Changing a nanobody against a VbhA antitoxin domain

The target was an antitoxin VbhA domain-containing protein from Campylobacterales.

Target sequence: MQKYPEVYSLEKSLAILEKYKDELSAEQYEQNRSIICNHAIEGMFANEQDIIDLIKVDKGEKTSDEIINEYKKEWGVL

Starting nanobody, numbered sequentially along the chain: QVQLVEYGGGSVQAGGYLRLSCVASGSIISDLVVGWYRQAPGKERELVASILTDDVTTYADSVKGRFTISRDNAKNTVYLQMNSLKPEDTAVYYCAAVPVEGYSSTYWGQGTQVTVSS

Computed backbone of the complex, before any changes:
Amino acid sequence: MQKYPEVYSLEKSLAILEKYKDELSAEQYEQNRSIICNHAIEGMFANEQDIIDLIKVDKGEKTSDEIINEYKKEWGVL
Amino acid sequence: QVQLVEYGGGSVQAGGYLRLSCVASGSIISDLVVGWYRQAPGKERELVASILTDDVTTYADSVKGRFTISRDNAKNTVYLQMNSLKPEDTAVYYCAAVPVEGYSSTYWGQGTQVTVSS
């Protein structure tokens, strides 16, 4: 898994999402933007890996459960 | 720096309505992503509704069609209109906000109690 730097602002998370806009329908882009913004209210700022994972879920390449399990493995929970 | 104060909580019978207000100071409400959260006793805090700086909204499934989030920039306030209230809506409601630009701090209000009786 390629490591991406942590992000500490909502502005940067949204700038990263903008880079992938052409890969998403308008509905997918808006939904991902809302997810990113809602997590930021709780102090969680999506980095590029998080955004790539959201896009994989949008395209059916991964499930949300697979992404959660990958984070749990990274943090040593599983 | 940014302070959020919730108003409008109280007791109401099932089927009633309340409007909560989240008044911001120290920042312009239109620069913030704002969410309403609630926490019932013994339960985890949950997002109820959010509004983005361009007025895109989201709602928890449990409140869709009954609750409406809105923003009044002239009053620097975000509202939560709560209609068709149910006893399961009983909780402390919190306003929370994060700036789109700048640093990563989230601001939380102190909460306001909403009690819905049968």

Nothing was measured at the bench; every structure and every effect on binding is a model's prediction.

Step 1. The change p.Thr106Asn, compared with the starting sequence, was predicted to reduce affinity sharply. In the binder's CDR3 loop, Thr106 had hydrogen-bonded to the backbone of target Ala40 and Ile41 while resting against Ile41. Asparagine is also polar, but it reaches farther and lacks threonine's methyl group, so it may have suited neither role. The variant could not be placed reliably on the target.

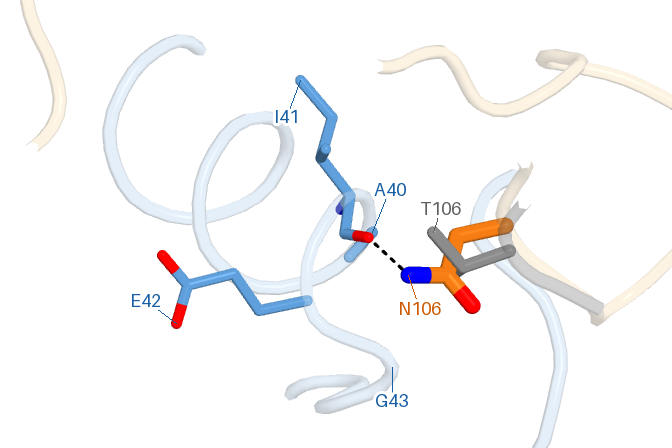
p.Thr106Asn near target Ala40 and Ile41, with the old side chain gray, the new one orange and target residues blue. Only one of the repeated predictions is pictured each time, with dashes for its possible hydrogen bonds; the discussion ignores those that don't recur across predictions.

Step 2. The p.Thr58Ile variant looked, in the model, like a worse binder than the parent sequence. Thr58, in CDR2, had formed a hydrogen bond with target Asn38. Isoleucine, similarly branched but without a hydroxyl, leaned on target Ser34 instead, apparently a poor trade on this polar stretch of helix.

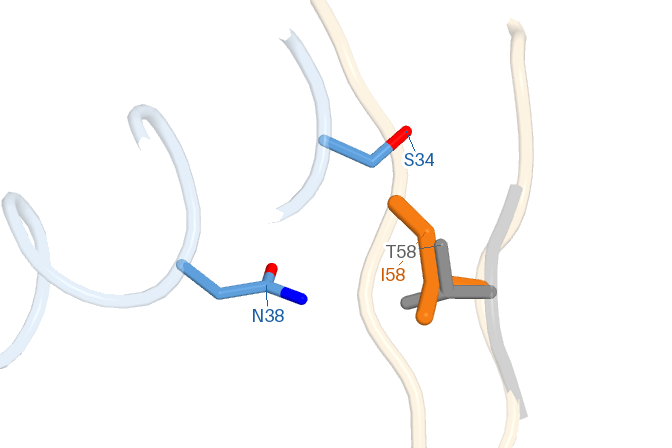
p.Thr58Ile beside target Ser34 and Asn38.

Step 3. Probably, p.Thr58Gly left the binder holding the target far less tightly, and the model found no dependable arrangement for the pair. Glycine could offer neither threonine's bond to target Asn38 nor isoleucine's packing. Taken together, the two replacements suggested that both bulk and a hydroxyl helped here.

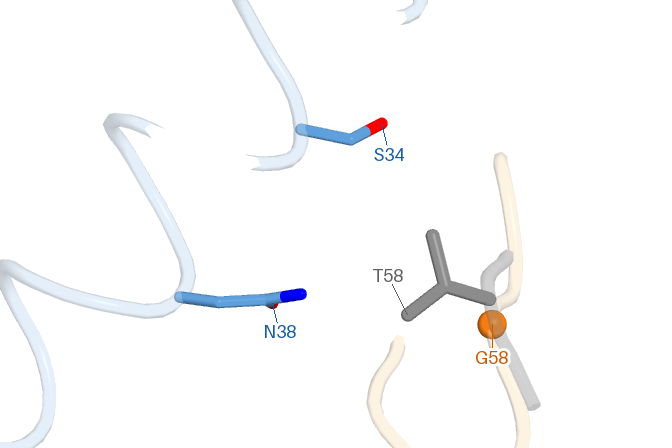
p.Thr58Gly with target Ser34 and Asn38.

Step 4. With p.Leu52Val and p.Val56Gly together, the predicted interface was much worse than that of the parent sequence. In CDR2, Leu52 had lain against target Arg33 and Cys37, and Val56 against target Glu30. Shrinking both plausibly stripped away packing along the helix, but the binding position became uncertain, and neither change could be blamed individually.

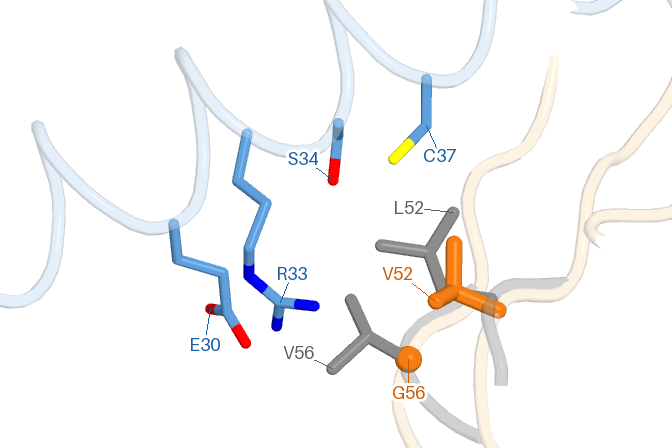
p.Leu52Val and p.Val56Gly laid onto the earlier design's pose, near target Glu30, Arg33 and Cys37.

Step 5. The p.Pro99Gly mutant was expected to bind more avidly than the parent sequence, and the change was carried forward. Both proline and glycine at this CDR3 position only grazed target Leu10, and binder Thr106 actually lost its bonds to the backbone of target Ala40 and Ile41. The contacts did not explain the gain. Removing proline's rigid ring may have let the loop settle more comfortably.

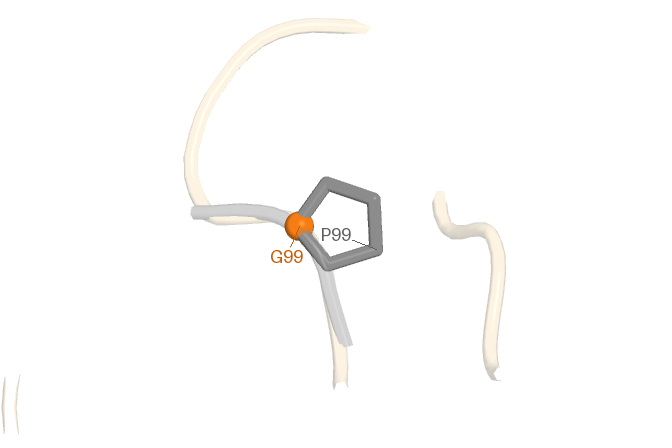
p.Pro99Gly, with no target residue near enough to draw.

Step 6. The change p.Gly35Tyr, compared with the new parent sequence, was predicted to weaken binding greatly. Gly35, at the end of CDR1, had only brushed target Ile41, and the tyrosine variant gave no trustworthy complex. A ring may have crowded the spot where Ile41 met binder Val33, Tyr37 and Val98.

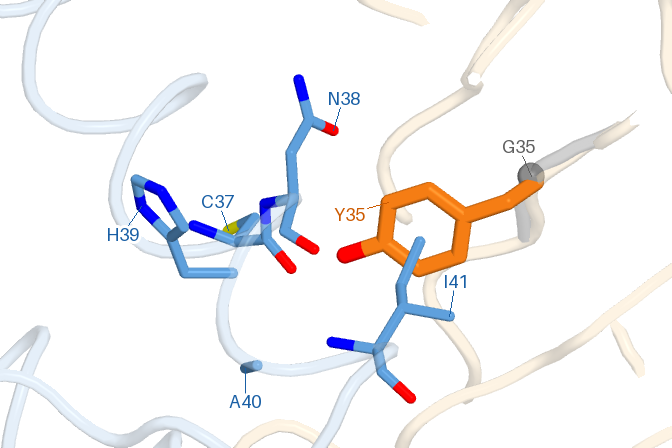
p.Gly35Tyr laid onto the earlier design's pose, near target Cys37, Asn38 and Ile41.

Step 7. The p.Gly35Thr variant looked like a far worse binder than the parent sequence in the prediction, again without a reliable placement. Threonine is much smaller than tyrosine, yet it too was rejected. Glycine's faint contact with target Ile41 therefore seemed to mark a space that needed to stay open, though the binder's own fold might also have required glycine.

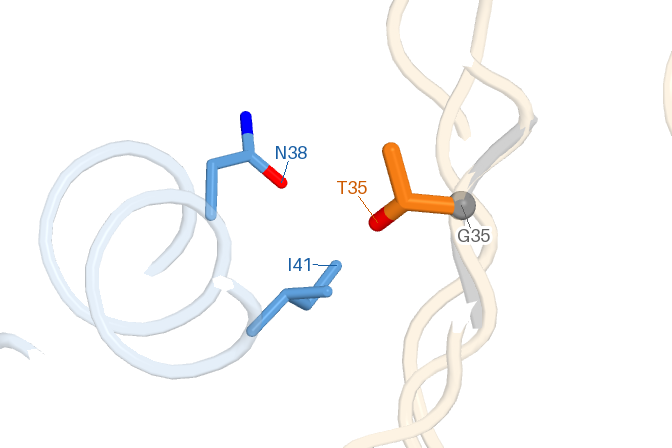
p.Gly35Thr laid onto the earlier design's pose, beside target Asn38 and Ile41.

Step 8. According to the model, p.Val34Tyr probably left the binder gripping the target far less tightly. Val34, in CDR1, had hardly met target Ile41, and the variant's docking was uncertain, so contacts offered little explanation. This position usually faces a nanobody's core, where a large ring could have disturbed nearby loops.

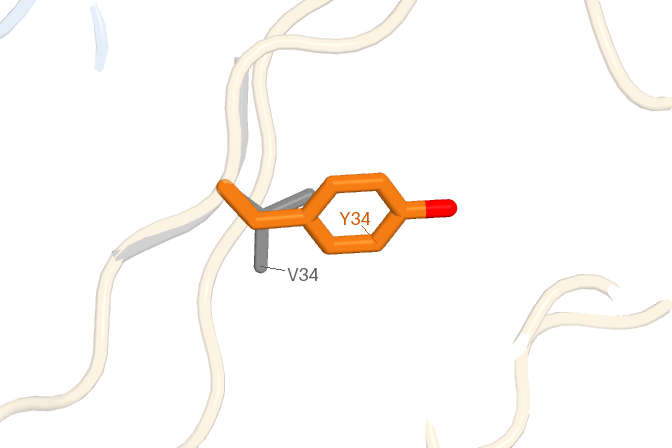
p.Val34Tyr laid onto the earlier design's pose, with no target residue within drawing range.

Step 9. When p.Val34Tyr was paired with p.Tyr103Glu, the predicted interface was better than that of the parent sequence, and both changes were kept. Tyr34 only skimmed target Ile41, as valine had. In CDR3, Tyr103 had made no lasting target contact, whereas Glu103 lightly touched target Tyr8. Since p.Val34Tyr alone had fared badly, glutamate evidently made the difference in this pairing, although so faint a contact hardly explained why. Whether Tyr34 contributed anything remained unknown.

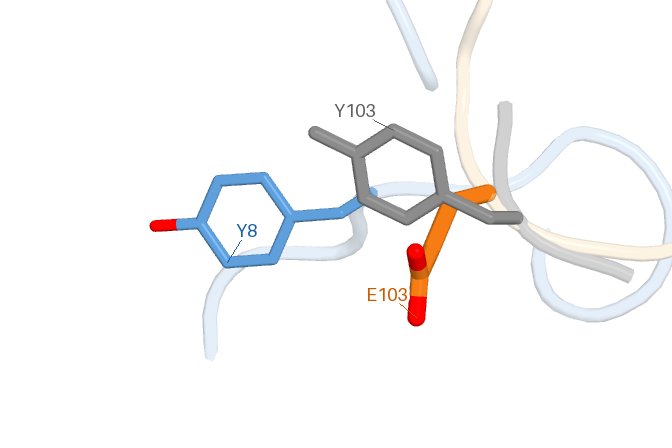
p.Tyr103Glu next to target Tyr8.

Step 10. The p.Ser104Asn mutant was expected to bind more strongly than the parent sequence, and it became the new parent. Ser104, in CDR3, had paired backbone to backbone with target Tyr8, made another hydrogen bond to that backbone and touched target Phe45. Asn104 kept only the backbone pairing. Meanwhile, binder Glu103 settled against Tyr8, and binder Thr58 lost its bond to target Asn38. The benefit may have come from better seating of the loop, since asparagine itself added no contact.

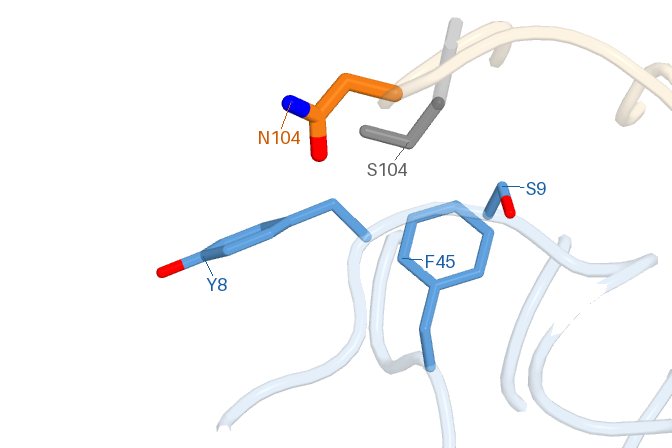
p.Ser104Asn among target Tyr8, Ser9 and Phe45.

Step 11. The change p.Val100Lys, compared with the parent sequence, was predicted to lower affinity steeply. Val100, in CDR3, had packed against target Glu11 and shared a backbone hydrogen bond with it. Lysine might seem a natural partner for glutamate, but no convincing complex emerged. A compact, branched side chain may have mattered more for holding the backbones together than an opposite charge.

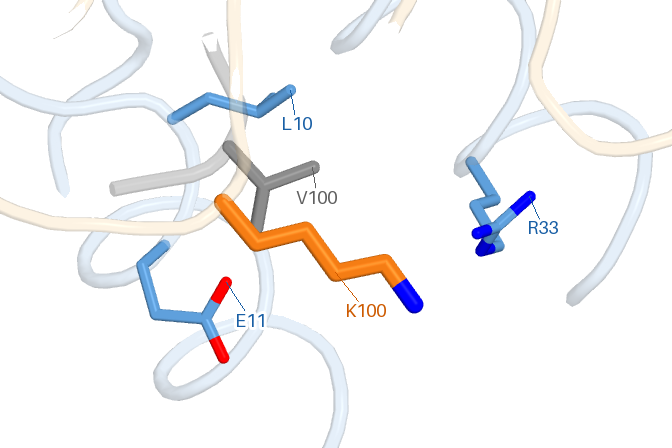
p.Val100Lys near target Leu10, Glu11 and Arg33.

Step 12. The variant with p.Ser50Asp and p.Glu101Gln looked, by prediction, like a much poorer binder than the parent sequence. In CDR2, Ser50 had hydrogen-bonded to target Asn38, whereas Asp50 bonded to target Ser34. Binder Thr58 also gained a bond to Ser34, and binder Thr106 packed on target Ile41. In CDR3, Gln101 stayed against target Glu11 without glutamate's like charge. That relief should have helped, making a charged aspartate at the helix face the likelier culprit, but the changes were never tested separately.

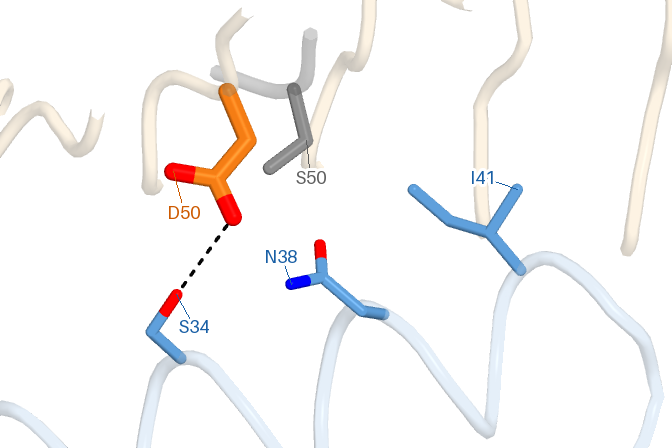
p.Ser50Asp with target Ser34, Asn38 and Ile41.

Step 13. Probably, p.Val100Glu left the binder attached far more weakly, and the model could not position it with confidence. Glutamate would have put a negative charge where valine had packed on target Glu11. Repulsion could not be the whole story, because lysine had also fared badly. Both results fit a preference for a short, nonpolar side chain.

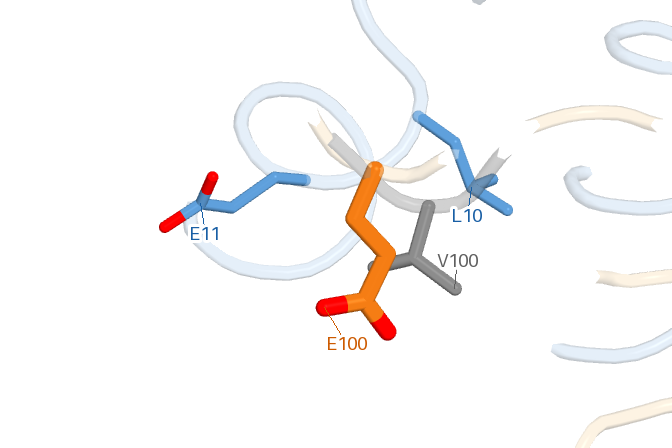
p.Val100Glu beside target Leu10 and Glu11.

Step 14. For p.Leu52Phe, the predicted interface was far worse than that of the parent sequence, with no settled binding position. Leu52 had rested on target Cys37. Phenylalanine preserved the hydrophobic character, so its broader, stiffer ring was the likely problem against the helix.

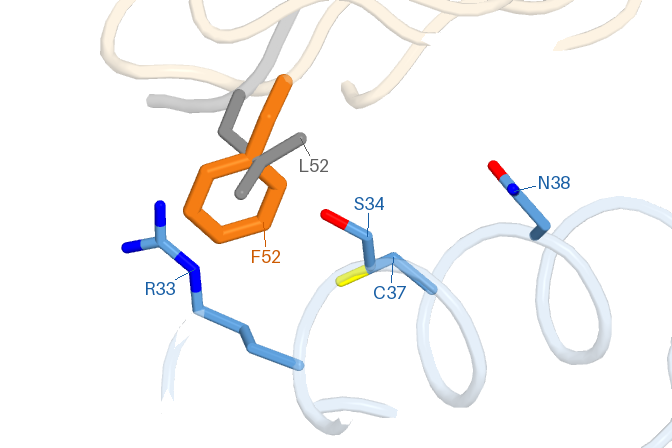
p.Leu52Phe near target Arg33, Ser34, Cys37 and Asn38.

Step 15. The mutant carrying p.Ala96Phe and p.Glu103Leu was expected to bind much less avidly than the parent sequence. Ala96, at the base of CDR3, had been at the fringe of target Ile41, while Glu103 had packed on target Tyr8. Crowding by phenylalanine or loss of the acidic group could each have been responsible, and the lack of a credible complex left the question open.

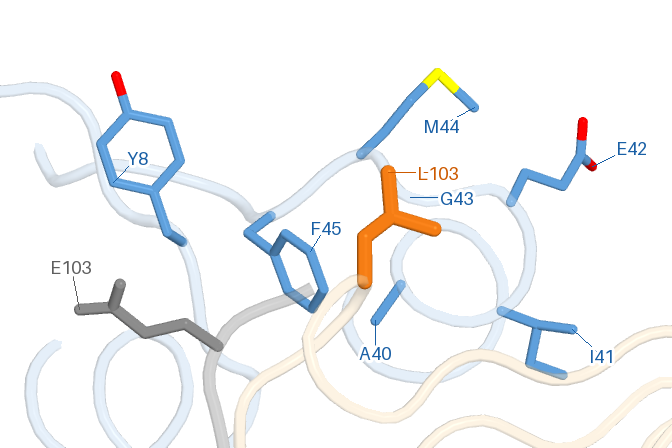
p.Glu103Leu, with the variant laid onto the earlier design's pose, near target Tyr8, Ile41 and Phe45.

Step 16. The change p.Glu103Tyr, compared with the parent sequence, was predicted to cut affinity severely. Restoring the original tyrosine replaced the glutamate that had lain against target Tyr8, and the placement became unreliable. This isolated position 103 and agreed with step 9: alongside binder Tyr34, a flexible acidic side chain seemed to suit the loop better than an aromatic ring.

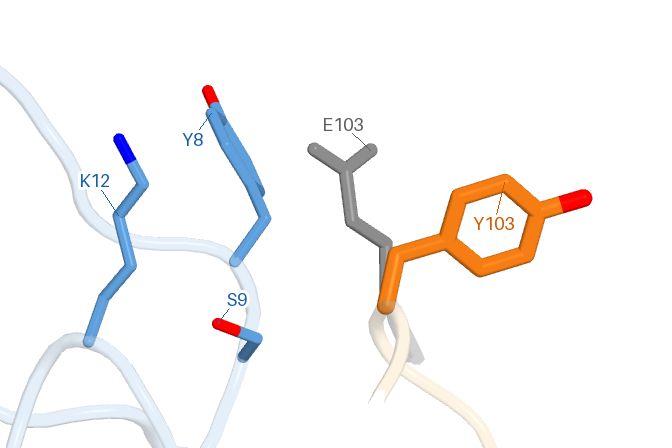
p.Glu103Tyr near target Tyr8, Ser9 and Lys12.

The best design was the one from step 10, carrying p.Val34Tyr, p.Pro99Gly, p.Tyr103Glu and p.Ser104Asn. It was predicted to bind far better than the starting nanobody, with a confidently modelled interface.

Final sequence: QVQLVEYGGGSVQAGGYLRLSCVASGSIISDLVYGWYRQAPGKERELVASILTDDVTTYADSVKGRFTISRDNAKNTVYLQMNSLKPEDTAVYYCAAVGVEGENSTYWGQGTQVTVSS

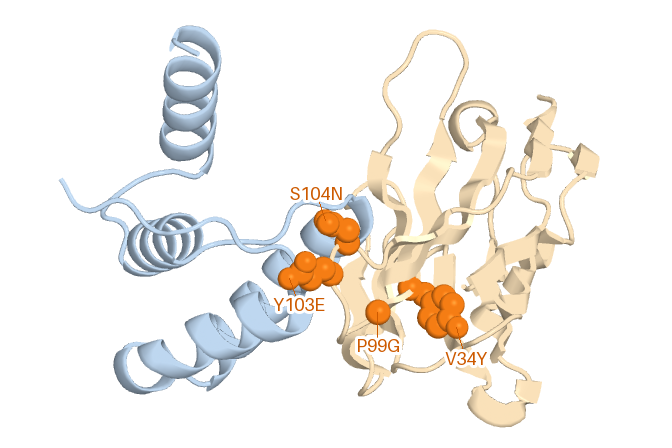
The whole final complex, with the target pale blue, the binder pale orange and side chains that differ from the start as orange spheres.

So what did this target want? The predictions favored nonpolar cover for target Cys37, Ala40, Ile41 and Phe45, supplied by binder Val33, Leu52 and Val98, with framework Tyr37 also against Ile41. Polar partners surrounded that patch: binder Ser50 bonded to target Asn38, binder Tyr37 to target Glu42 and the Asn38 backbone, and binder Asp54 formed a salt bridge with target Arg33. Binder Leu47, Val56 and Trp108 packed on target Asn38, Glu30 and Glu42, respectively. Several of these positions were never varied, so their roles rested on the modelled structure alone.

In CDR3, the predictions favored backbone pairing with target Tyr8 and Glu11, supported by flexible glycine at binder position 99, compact valine at 100, glutamate at 103 and asparagine at 104. Threonine was preferred at 58 and 106 when those positions were tried, although their hydrogen bonds later disappeared. The predictions argued against adding a side chain at 35, placing either charge at 100, putting a ring at 52 or 103, and shrinking 52 and 56 together. Aspartate at 50 was suspect, and tyrosine at 34 was tolerated only in the company of Glu103.